Student: The target is a DUF4375 domain-containing protein from Bacillaceae: MGRLEFEDWEQRWKELFEKLEKEGYINLSSDERLWYNVRGFIDAINSGGIGSFYIDKWFENMNDTLDDLKKLEANNAIEMLNQVNELLPKGILLRDPDEISDVFANMDEQSEEFDEFLNELNEKFEEDIEDELETKLDEVVKRLLN

The starting antibody Fv, with heavy (HC) and light (LC) chains each numbered sequentially, is: VH: QVQLQESGPGLVKPSETLSLTCTVSGGSVSDLDYSWGWIRQPPGKGLEWIGSIFSPYYRLYNPSLKSRVTISVDTSKNQFSLKMNSMTAADTAVYYCARLTYKELDPPSGQSALFFDYWGQGTLVTVSS VL: QSALTQPPSVSGAPGQRVAISCTGSSAVFGGGIGVHWYQQLPRTAPKLLIYGNDQRPSGVPDRFSGSQSGTSASLVITGLQPEDEADYFCQSFERDLKALVFGTGTKVTVL

Tutor: All structures and binding effects here are predicted by computation, not measured.

Student: What does HC L32I do?

Tutor: The modelled interface is essentially unchanged, so the start remains our reference, the best design so far. This CDR-H1 leucine only grazes target E86, L87 and K90, and isoleucine just brushes K90.

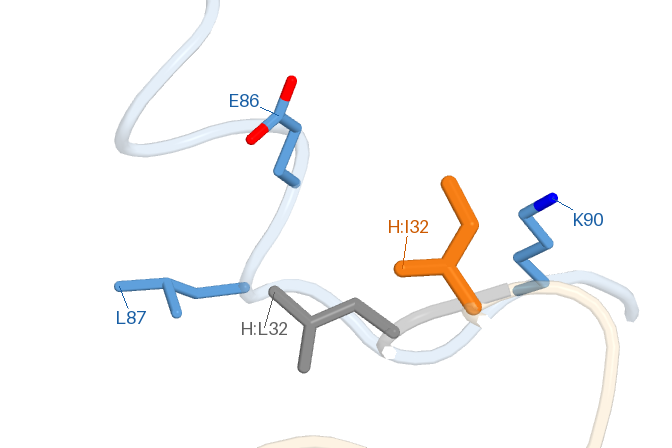
HC L32I beside target E86, L87 and K90, with the old side chain gray, the new orange and target residues blue. The close-ups each come from a single predicted structure, whose polar contacts are dashed; only those that persist from model to model count as bonds in the text.

Student: And HC L32F?

Tutor: The modelled interface improves, and this mutant becomes the reference. Phenylalanine also just brushes target K90, so its own contacts don't explain the gain. Elsewhere, HC F54 shifts from target P89 to L93, and HC Y102 loses its packing against target K90.

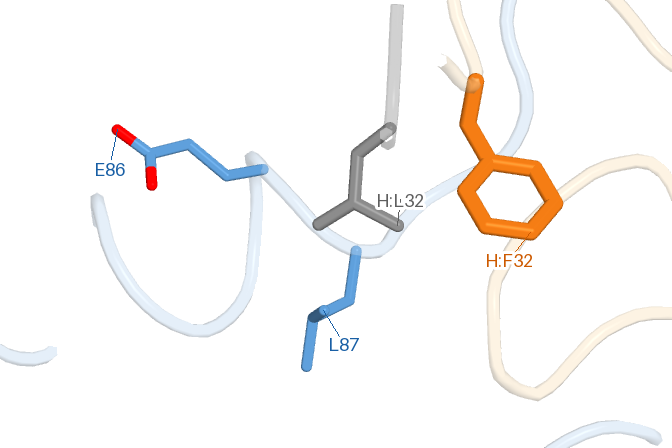
HC L32F with target E86 and L87.

Student: What about LC K98Y, in CDR-L3?

Tutor: It improves the modelled interface and is kept. Lysine forms a salt bridge with target D102. Tyrosine hydrogen-bonds to that aspartate and rests against both it and target L93, so it probably helps by adding packing while preserving a polar link.

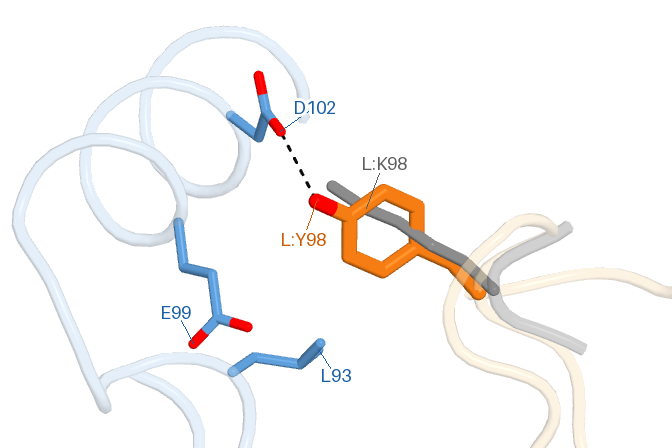
LC K98Y with target L93, E99 and D102.

Student: How does HC Y58G fare, in CDR-H2?

Tutor: The modelled interface deteriorates, so tyrosine stays. Its ring lies across target P89, L93, V103, N106 and M107, a largely nonpolar patch. Glycine hardly reaches even M107, presumably leaving that patch uncovered.

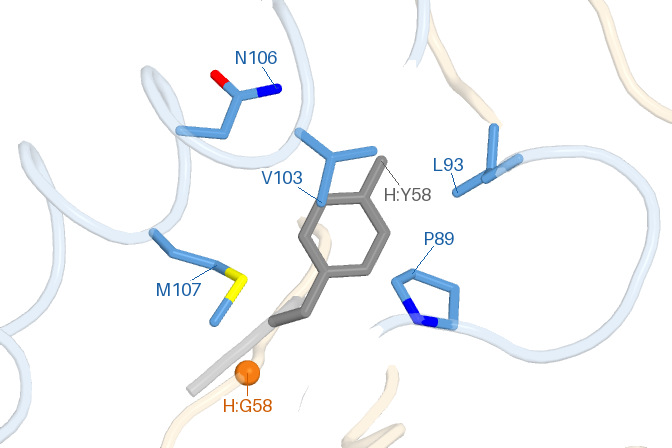
HC Y58G with target P89, L93, V103, N106 and M107.

Student: And HC Y58L?

Tutor: Again the modelled interface deteriorates, and the reference stands. Leucine retains only target P89 and M107. Being hydrophobic seems insufficient here without the reach of tyrosine.

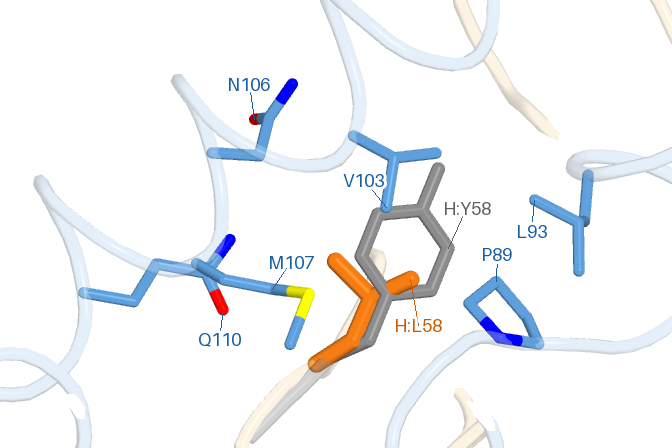
HC Y58L with target P89, L93, V103, N106, M107 and Q110.

Student: What happens with HC F54W, P56R and Y57F together?

Tutor: The modelled interface improves, and all three CDR-H2 mutations carry forward. HC W54 meets target P89 and HC R56 meets target L87, as their predecessors do. HC F57 keeps tyrosine's contacts with target L87, M107, S111, E113 and F114 and adds F117, while HC S55 gains packing against target L87. Dropping the hydroxyl may suit these hydrophobic helical residues, but no single mutation can take the credit.

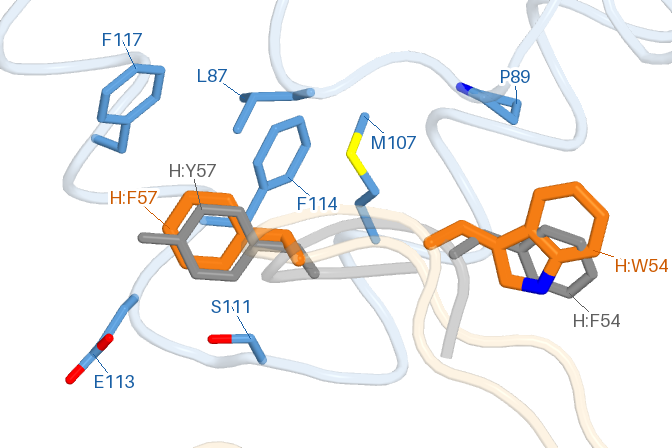
HC Y57F and F54W with target L87, P89, M107, S111, E113, F114 and F117.

Student: What does LC I33Y do, in CDR-L1?

Tutor: With it the modelled interface improves, giving a new reference. Isoleucine has no lasting target contact at this stage, whereas tyrosine packs against target L93 and hydrogen-bonds to its backbone. CDR-H3 also engages: HC S112 bonds to the target G91 backbone and touches L93, and HC L114 meets target G91. Tyrosine may help both chains settle around this target loop.

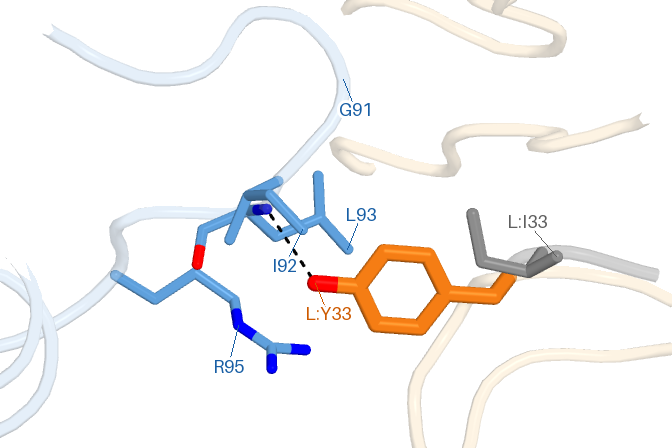
LC I33Y with target G91, I92, L93 and R95.

Student: How about HC F57V?

Tutor: The modelled interface deteriorates, and phenylalanine is retained. The ring spans target L87, M107, E113, F114 and F117, while valine reaches only M107. It appears too short for this surface, despite new contacts from HC F32 and W54.

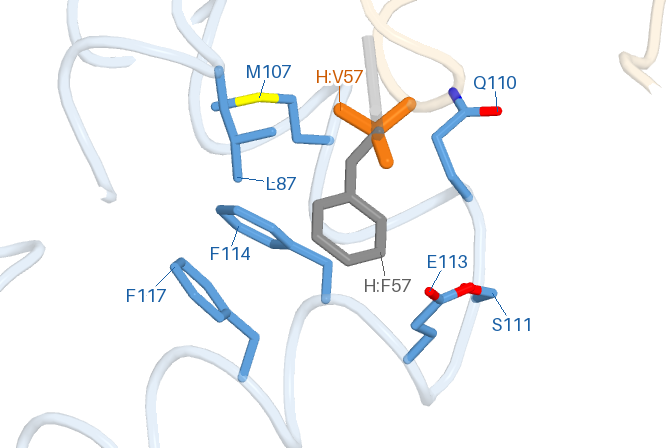
HC F57V with target L87, M107, Q110, S111, E113, F114 and F117.

Student: And HC L60N, in CDR-H2?

Tutor: The modelled interface deteriorates sharply, so the mutant is dropped. Leucine only skims target I92 and N106, and asparagine holds no steady contact, which hardly explains so large an effect. The cause may be indirect: HC S55 loses its hydrogen bond to target L87, HC F57 leaves target F117, and framework HC K66 loses its salt bridge with target E109. Leucine perhaps supports the shape of CDR-H2.

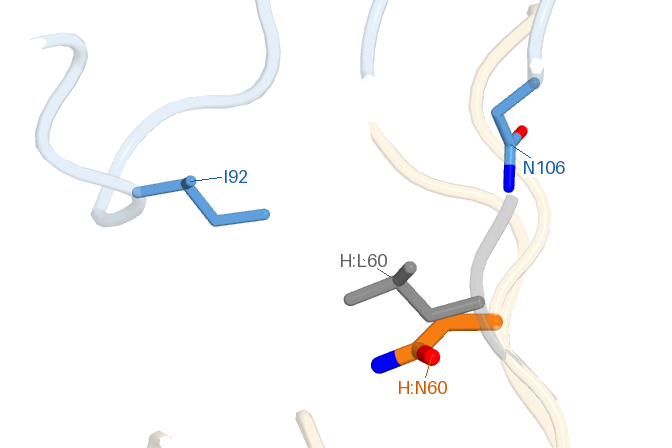
HC L60N with target I92 and N106.

Student: What comes of HC S55M?

Tutor: A large deterioration of the modelled interface, so serine stays. Serine sits against target L87 and hydrogen-bonds to its backbone. Methionine, bulkier and lacking a hydroxyl, merely grazes target E86. HC S112 also loses its hold on target G91 and L93, suggesting that the disturbance spreads.

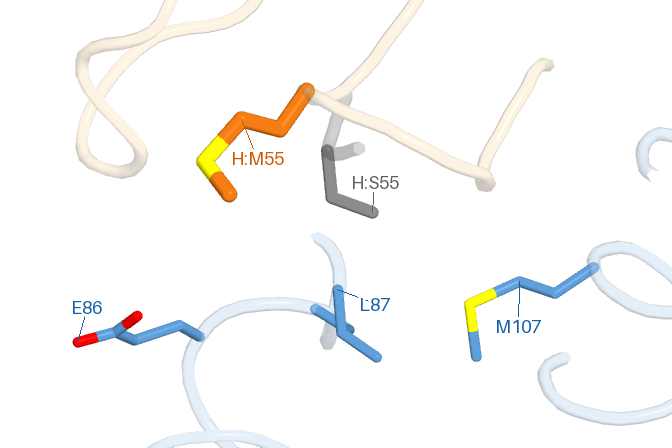
HC S55M with target E86, L87 and M107.

Student: What about combining HC Y58W, HC S112M and LC Y98H?

Tutor: The modelled interface deteriorates severely, and none is kept. In the reference, HC Y58 covers target P89, V103, N106 and M107, HC S112 bonds to target G91, and LC Y98 bonds to target D102. The mutant cannot be placed reliably on the target, so its contacts are unknown and no one mutation can be blamed.

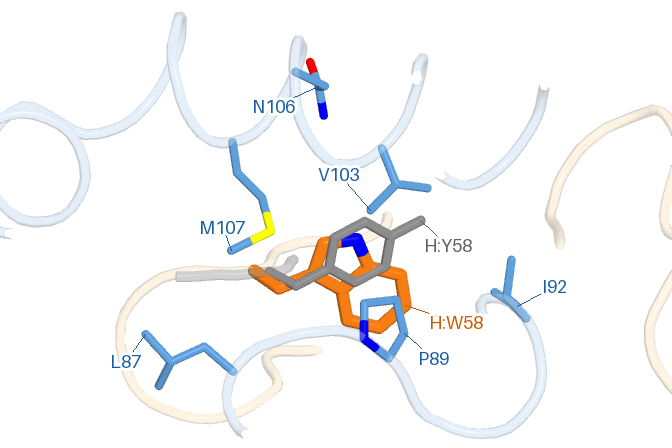
HC Y58W with target L87, P89, I92, V103, N106 and M107.

Student: How does LC Y33M compare?

Tutor: Here the modelled interface deteriorates, leaving the reference in place. Methionine loses tyrosine's packing and backbone bond at target L93 and finds no stable partner. HC S112 and L114 also lose the contacts that arrive with tyrosine, consistent with its helping to organize this region.

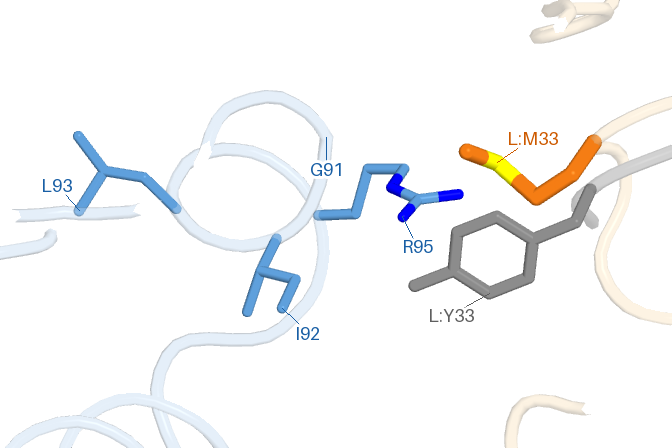
LC Y33M with target G91, I92, L93 and R95.

Student: What does LC Y98R do?

Tutor: The modelled interface deteriorates, so tyrosine remains. Arginine still packs against target D102 and replaces the hydrogen bond with a salt bridge. Pairing charges may not repay the cost of shedding their water, or the rigid ring may simply fit better.

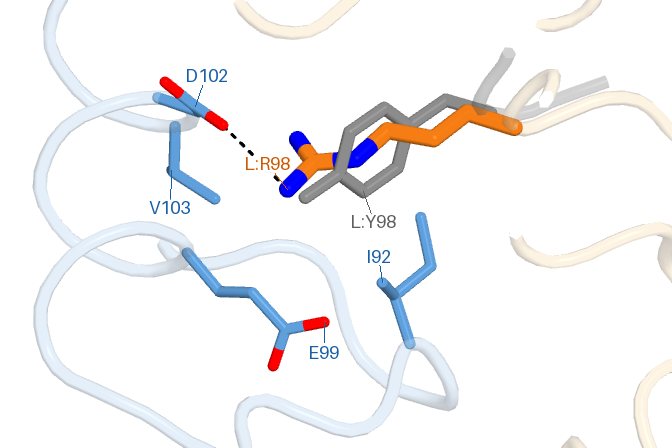
LC Y98R with target I92, E99, D102 and V103.

Student: And LC Y98K, back to the starting residue?

Tutor: The modelled interface deteriorates greatly, and the reversal is rejected. Lysine forms salt bridges with target E99 and D102 but lacks tyrosine's packing. HC F57 also loses target F117, and HC K66 loses target E109. As with arginine, complementary charge seems a poor substitute for the ring.

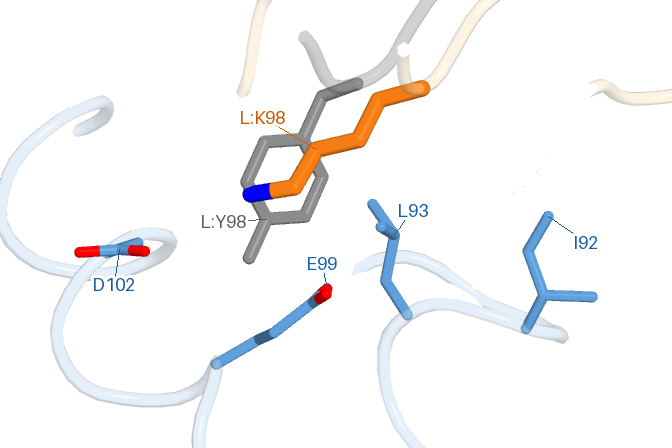
LC Y98K with target I92, L93, E99 and D102.

Student: Which design is best overall?

Tutor: The reference carrying HC L32F, F54W, P56R and Y57F with LC I33Y and K98Y. Its modelled interface improves greatly on the start and is predicted with confidence. Its sequence is: VH: QVQLQESGPGLVKPSETLSLTCTVSGGSVSDFDYSWGWIRQPPGKGLEWIGSIWSRFYRLYNPSLKSRVTISVDTSKNQFSLKMNSMTAADTAVYYCARLTYKELDPPSGQSALFFDYWGQGTLVTVSS VL: QSALTQPPSVSGAPGQRVAISCTGSSAVFGGGYGVHWYQQLPRTAPKLLIYGNDQRPSGVPDRFSGSQSGTSASLVITGLQPEDEADYFCQSFERDLYALVFGTGTKVTVL

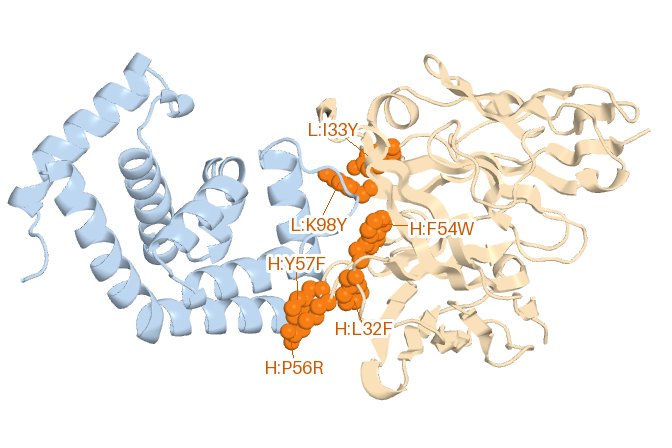
The whole final complex, with the target pale blue, the binder pale orange and side chains that differ from the start as orange spheres.

Student: So what does this target want from a binder?

Tutor: The predictions favor aromatic packing combined with well-placed hydroxyls. HC F57 and Y58 cover the nonpolar surface around target L87, P89, M107 and F114, with HC W54 alongside. A small serine at HC 55 bonds to the target L87 backbone, while LC Y33 and HC S112 bond to the backbone of target L93 and G91, respectively. Tyrosine suits LC 98, facing target D102. Salt bridges from HC D33 to target K90 and HC K66 to target E109 are present, though neither position is varied.

The predictions also favor phenylalanine at HC 32 and leucine at HC 60, despite their scant contact. They disfavor smaller, nonaromatic side chains at HC 57 and 58, methionine at HC 55 or LC 33, asparagine at HC 60, and trading the ring at LC 98 for a positive charge.